# Mutating a nanobody against a diguanylate cyclase

The target is a diguanylate cyclase from an Actinomycetota bacterium.

Target sequence: MSQMDGIFSHDGVKDVLTHCASPPFFYQSLNREIALSERKGHIFSLIRIVLNMSSDYEVKIIEFSHVLRNLTRDEDLVARLGELEFTILLRGEEREAATFRKRIALHYENEIIRGISQVTVVPGEGALEILNRLDAEDLLSLS

Starting nanobody, numbered sequentially along the chain: DVQLQASGGGSVQAGGSLRLSCVASQNISSFFSMGWYRQVPGSQRERVALIFPNGIIYAGSVEGRFTISRDNAKNSIYLQMNNLKPEDSAVYYCRAIGDTAYWGQGTQVTVSS

Folding the sequences together gives this model.
Amino acid sequence: MSQMDGIFSHDGVKDVLTHCASPPFFYQSLNREIALSERKGHIFSLIRIVLNMSSDYEVKIIEFSHVLRNLTRDEDLVARLGELEFTILLRGEEREAATFRKRIALHYENEIIRGISQVTVVPGEGALEILNRLDAEDLLSLS
Amino acid sequence: DVQLQASGGGSVQAGGSLRLSCVASQNISSFFSMGWYRQVPGSQRERVALIFPNGIIYAGSVEGRFTISRDNAKNSIYLQMNNLKPEDSAVYYCRAIGDTAYWGQGTQVTVSS
């Protein structure tokens, strides 16, 4: 692994390497989505994807980020929140999130992905609460 | 059931070109992605190119030499392969992702030095 600011460098909106949403932009977007969910009753899910480390991981995360963006809709958000970690803000409930996980698995078939976890918003839940639930959720292998 | 028929393989000298075609038995606009993979005996299949409704991804080893394209009216995708090298020799497979993964039969590409 290279020790580089460029891997996590961002302009406050986009990650420099993958051009996925940056952590600050993701957290801002999550707060907005929670507020919209409370006001309009919209349901959303978070999907956390962790990749395996490899000697060529930068090439792989760039390709992975392109696949994710091509599989998501305009209203969904793809963020890079860690060196090998992506989180998707997906407008949809648990079933839609599970369907999306299947699409990812079909493109990779256990090649690069260490695991995926998901949570769906619960009424009254704030950003810290849903993120803590996501962090506590077991990473599942693809299937 | 979805059927994918790949064709256009053959033998060519290094530096030459080939064009692969893949025809689907159903409307390809409903797939989330389609693509080309290749396999040398004894190795795993490797992804060569993917095409999405709004994007294209190439393996680094073929970028700048290969071009994937799509014709929804003909339910087909294509792979234009230019400046072929001996290491491009493989069986090439077409793939589509819908509710599951669908694979075509392979077409052999042989590039002699």

Every structure and outcome here comes from computational prediction, and none has been measured in an experiment.

## Phe32 to Ile, Leu50 to Gln

Q: What happens with isoleucine in place of Phe32 in the binder's CDR1 and glutamine in place of Leu50 in CDR2?

A: The pair is predicted to be beneficial and becomes the current lead. Ile32 rests against target Arg103, as phenylalanine did. Position 50 still grazes target His107 but leaves Val67, and binder Ser33 stops packing against that histidine. These contacts do not explain the gain.

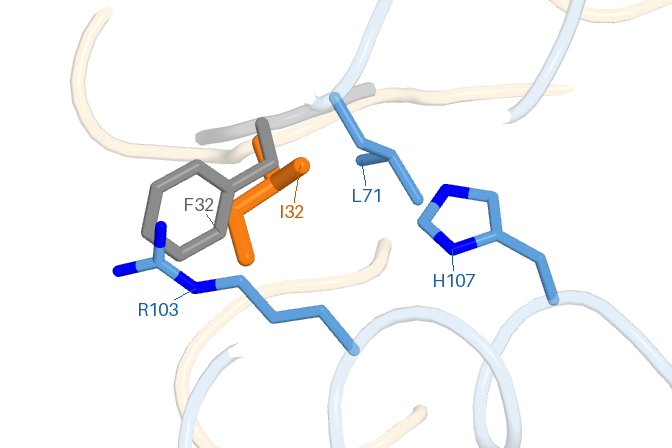
Isoleucine (orange) in place of Phe32 (gray), with target Leu71, Arg103 and His107 (blue). The close-ups each come from a single predicted structure, whose polar contacts are dashed; the description keeps to bonds found in a majority of the models.

## Phe52 to Thr, Ile97 to Phe

Q: How does the binder fare with threonine in place of Phe52 in CDR2 and phenylalanine in place of Ile97 in CDR3?

A: This variant is predicted to be strongly deleterious. In the current lead, Phe52 lies against target Asn70, Leu71 and His107, and Ile97 against target Leu106 and His107. The variant cannot be placed reliably, perhaps because one side chain shrinks or the other grows.

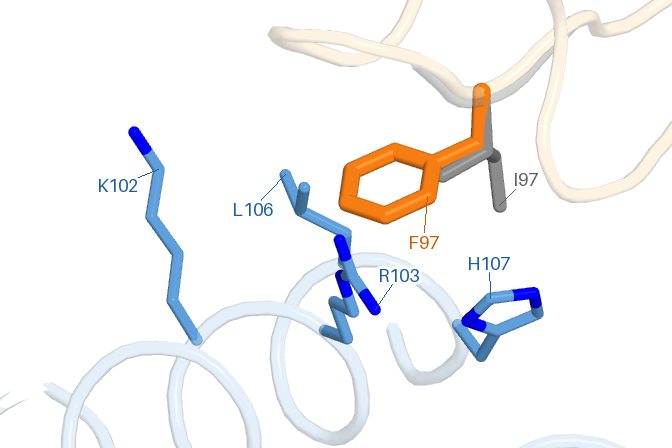
Phenylalanine in place of Ile97, overlaid on the earlier pose, with target Leu106 and His107.

## Ile32 to Asp, Ala101 to Val

Q: What about aspartate in place of Ile32 and, in the binder's CDR3, valine in place of Ala101?

A: Together they are predicted to be harmful. Asp32 forms a salt bridge with target Arg103 and meets His107, while Val101 packs more fully against target Leu106. However, binder Arg47 and Asp99 lose their respective hydrogen bonds to target His107 and Lys102, which may outweigh the local gains.

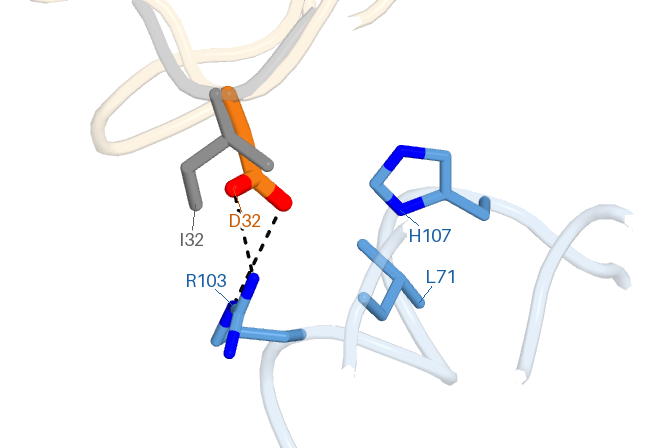
Aspartate in place of Ile32, with target Leu71, Arg103 and His107.

## Ser33 to Pro, Phe52 to Leu

Q: Suppose the binder has proline in place of Ser33 in CDR1 and leucine in place of Phe52?

A: The combination is predicted to be very harmful, and no dependable binding arrangement emerges. Proline lacks the hydroxyl of Ser33, which hydrogen-bonds to target His107, and leucine removes the aromatic ring beside that histidine. Either loss could matter.

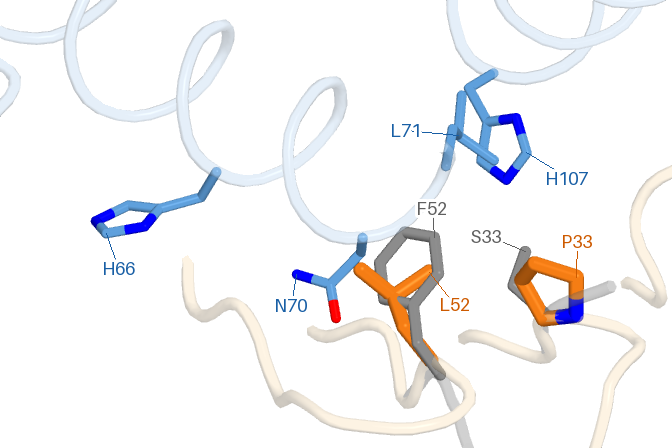
Proline and leucine in place of Ser33 and Phe52, overlaid on the earlier pose, with target Asn70, Leu71 and His107.

## Asn54 to Lys

Q: What does lysine in place of Asn54 do in the binder's CDR2?

A: It is predicted to be helpful and joins the current lead. Asparagine only brushes target Asn70, whereas lysine lies against it and hydrogen-bonds to the backbone of target Arg69 and Thr72. Its long side chain probably lets the amine reach carbonyls exposed at the helix end, where positive charge is often welcome.

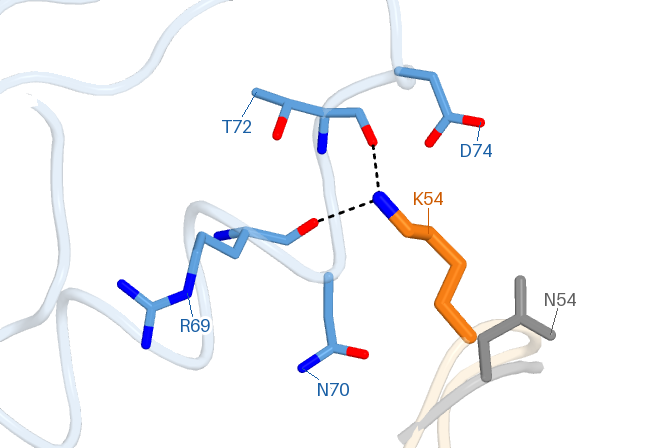
Lysine in place of Asn54, with target Arg69, Asn70, Thr72 and Asp74.

## Ser33 to Leu, Gln50 to Asn

Q: How does the binder respond to leucine in place of Ser33 and asparagine in place of Gln50?

A: The change is predicted to be highly deleterious, leaving no trustworthy complex to inspect. Beforehand, Ser33 hydrogen-bonds to target His107 and Gln50 lightly touches it. Leucine's side chain cannot make that bond and may crowd the site, though neither mutation is tested alone.

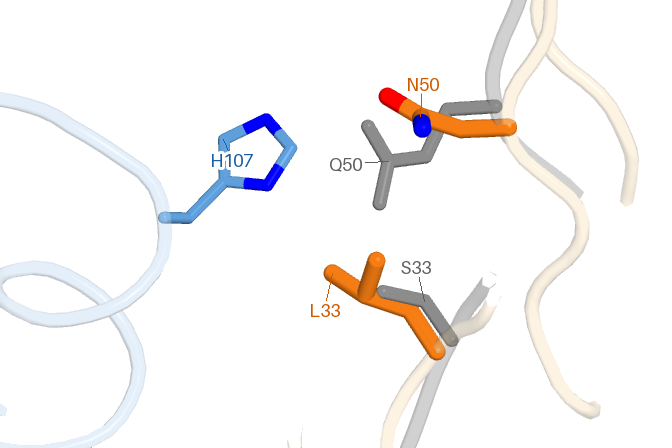
Leucine and asparagine in place of Ser33 and Gln50, with target His107.

## Lys54 to Arg, Gly55 to Arg, Ile97 to Val

Q: What follows from arginine in place of both Lys54 and Gly55 in the binder's CDR2, plus valine in place of Ile97?

A: This set is predicted to be very harmful. Arg54 gives up lysine's hydrogen bonds and merely grazes target Asp74. Arg55 loses glycine's backbone bond to target Asn70 and approaches target Arg69, which probably repels it. Val97 keeps isoleucine's partners, but binder Phe52 slips off target Leu71.

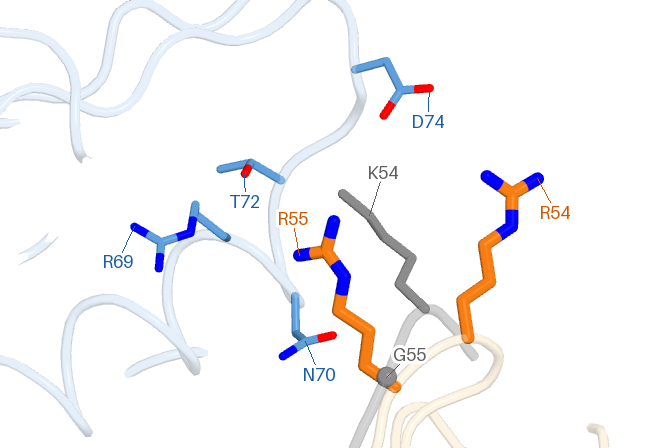
Arginine in place of Lys54 and Gly55, with target Arg69, Asn70, Thr72 and Asp74.

## Phe52 to Gln, Asp99 to Leu

Q: And glutamine in place of Phe52, with leucine in place of Asp99 in the binder's CDR3?

A: These mutations are predicted to be strongly deleterious, and the binder's placement becomes uncertain. Glutamine is probably a poor substitute for a ring lying across target Asn70, Leu71 and His107. Asp99 bonds to target Lys102 through its backbone, so leucine's effect is harder to judge.

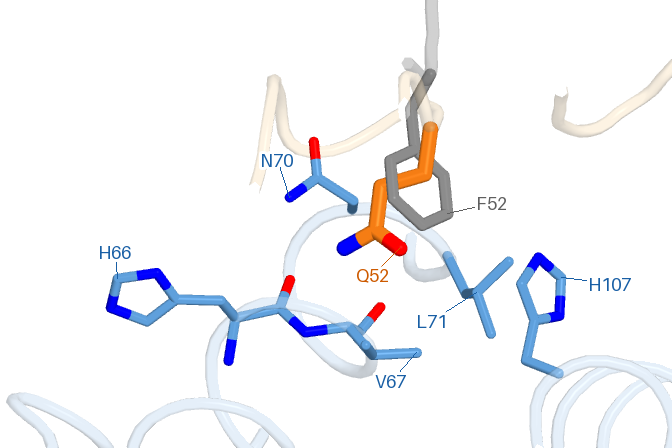
Glutamine in place of Phe52, overlaid on the earlier pose, with target Asn70, Leu71 and His107.

## Arg95 to Phe, Gly98 to Leu, Thr100 to Asp

Q: What if the binder's CDR3 carries phenylalanine in place of Arg95, leucine in place of Gly98 and aspartate in place of Thr100?

A: The variant is predicted to be deleterious. Arg95 hydrogen-bonds to the backbone of target Leu106 and forms a salt bridge with Glu109, while phenylalanine finds no lasting partner. Binder positions 98 and 100 still skim target Leu106, and Gln50 gains a hydrogen bond to target His107. No single mutation can be blamed.

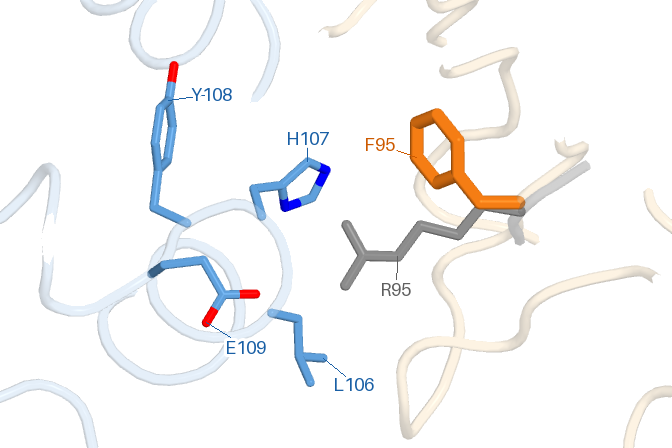
Phenylalanine in place of Arg95, with target Leu106 through Glu109.

## Ile32 to Arg, Phe52 to Leu, Ile97 to Val

Q: How does a binder fare with arginine in place of Ile32, leucine in place of Phe52 and valine in place of Ile97?

A: The trio is predicted to be severely harmful. Arg32 still meets target Arg103 but brings like charges together. Leu52 keeps target Asn70 and trades Leu71 and His107 for Val67, while Val97 retains its partners. Repulsion and altered packing are both plausible causes.

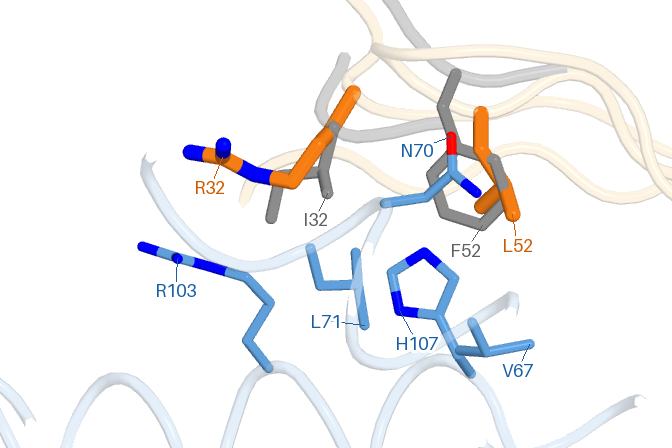
Arginine and leucine in place of Ile32 and Phe52, with target Val67, Asn70, Leu71, Arg103 and His107.

## Ile97 to Met

Q: What does methionine in place of the binder's Ile97 do alone?

A: It is predicted to be strongly deleterious. Methionine still contacts target Leu106 and His107, and binder Gln50 gains a hydrogen bond to the latter, but binder Arg95 and Trp103 stop packing against target Glu109. Isoleucine's branched shape may seat the loop in a way that flexible methionine cannot.

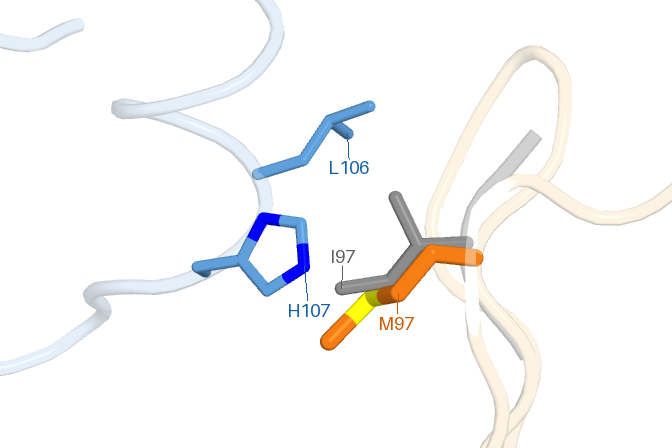
Methionine in place of Ile97, with target Leu106 and His107.

## Arg95 to Leu

Q: What about leucine in place of the binder's Arg95?

A: The mutation is predicted to be neutral, and the current lead stands. Arginine's bonds to target Leu106 and Glu109 vanish, and leucine makes no stable contact. Binder framework residue Arg45 picks up a salt bridge with that glutamate, which may compensate.

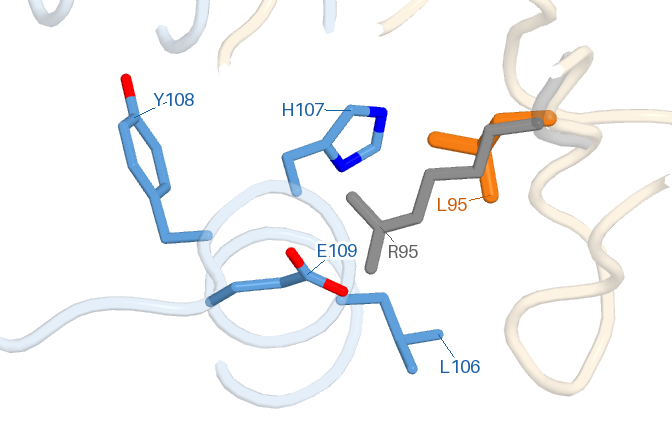
Leucine in place of Arg95, with target Leu106 through Glu109.

## Arg95 to Asn, Gly98 to Ala, Thr100 to Asn

Q: Suppose the binder has asparagine in place of Arg95, alanine in place of Gly98 and asparagine in place of Thr100?

A: This variant is predicted to be beneficial and becomes the current lead. Asn95 lacks arginine's target contacts, and Ala98 and Asn100 only skim target Leu106, as their predecessors did. Binder Gln50 now settles against target His107. That may help, but the contacts leave the gain largely unexplained.

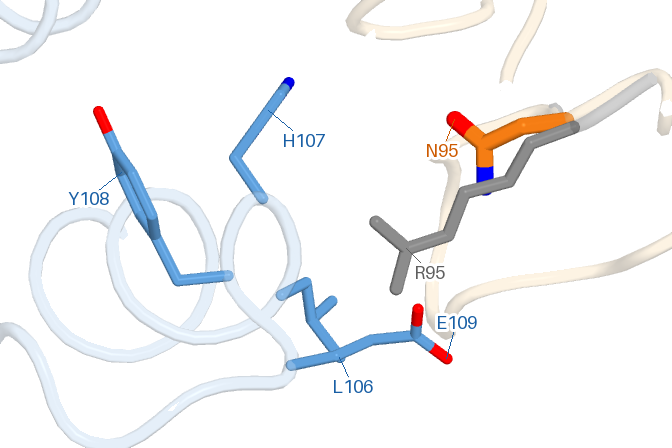
Asparagine in place of Arg95, with target Leu106 through Glu109.

## Gly55 to Glu, Ile57 to Leu

Q: What comes of glutamate in place of Gly55 and leucine in place of Ile57 in the binder's CDR2?

A: The pair is predicted to be harmful. Glu55 hydrogen-bonds to target His66 and Asn70, replacing glycine's backbone bond to Asn70. Leu57 keeps target His66 but loses Val67, and binder Gln50 no longer packs against target His107. The new polar contacts may not repay the lost packing.

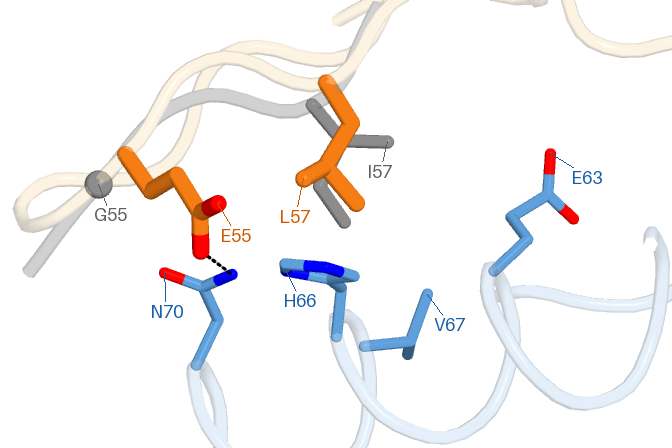
Glutamate and leucine in place of Gly55 and Ile57, with target His66, Val67 and Asn70.

## Gly55 to Val, Ile57 to Trp, Ala98 to Met

Q: How does the binder respond to valine in place of Gly55, tryptophan in place of Ile57 and methionine in place of Ala98?

A: The set is predicted to be highly deleterious, with no reliable docking. In the current lead, Gly55 bonds to target Asn70, Ile57 covers target His66 and Val67, and Ala98 grazes target Leu106. Every replacement is larger, so crowding is possible.

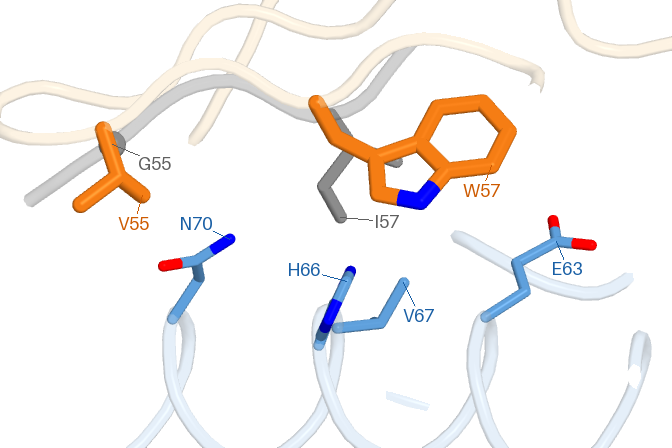
Valine and tryptophan in place of Gly55 and Ile57, with target His66, Val67 and Asn70.

## Lys54 to Asp, Ala101 to Trp

Q: What happens to the binder with aspartate in place of Lys54 and tryptophan in place of Ala101?

A: The combination is predicted to be very harmful, and the modelled complex is too uncertain to read. Aspartate cannot donate lysine's hydrogen bonds to the backbone of target Arg69 and Thr72. Tryptophan's bulk may also contribute.

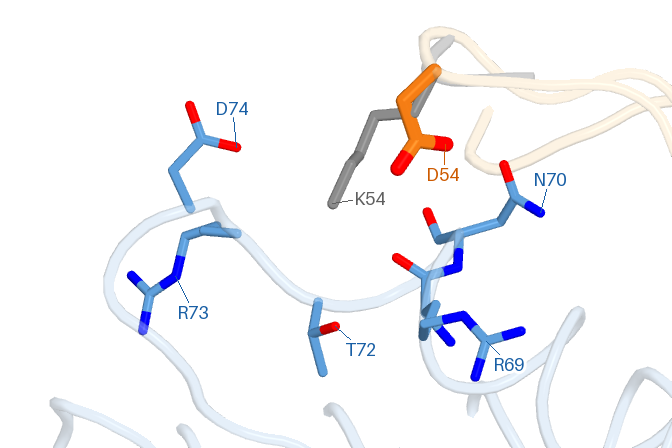
Aspartate in place of Lys54, overlaid on the earlier pose, with target Arg69, Asn70, Thr72 and Asp74.

## What the target wants from a binder

The best design carries Ile32, Gln50, Lys54, Asn95, Ala98 and Asn100. It is predicted to be far better than the start, with a confidently modelled interface.

Final sequence: DVQLQASGGGSVQAGGSLRLSCVASQNISSFISMGWYRQVPGSQRERVAQIFPKGIIYAGSVEGRFTISRDNAKNSIYLQMNNLKPEDSAVYYCNAIADNAYWGQGTQVTVSS

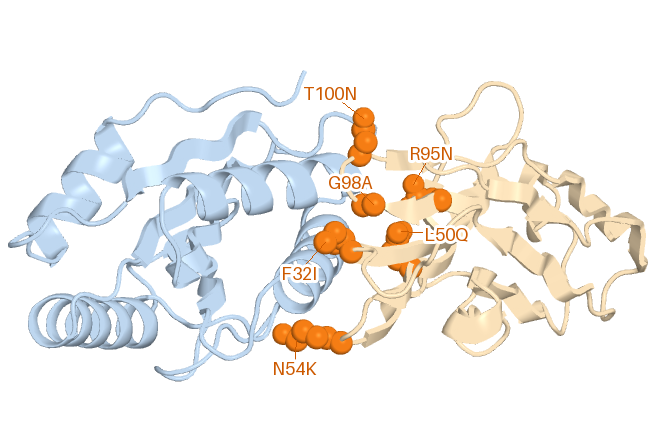
The final complex, with the target pale blue, the binder pale orange and side chains that differ from the start as orange spheres.

The predictions favor a binder that surrounds target His107, with hydrogen bonds from Ser33 and Arg47 and packing from Gln50, Phe52 and Ile97. They favor branched isoleucine at 97, where even methionine fares badly. An aromatic ring at 52 and a small polar residue at 33 also appear preferred, although both are changed only alongside other mutations.

Along the target's helix bearing Asn70, the favored binder residues are Lys54 to reach the backbone, Gly55 to bond through its own, and Ile57 for hydrophobic packing. Elsewhere, Ile32 meets target Arg103, and the backbone of Asp99 bonds to target Lys102. The framework contributes too: Arg47 pairs with target Glu63, while Arg45 and Trp103 engage target Glu109. Binder position 95 can do without arginine.

The predictions argue against positive charge right beside the side chains of target Arg69 or Arg103, added bulk at binder positions 55 and 57, and new contacts gained at the cost of existing hydrogen bonds or packing.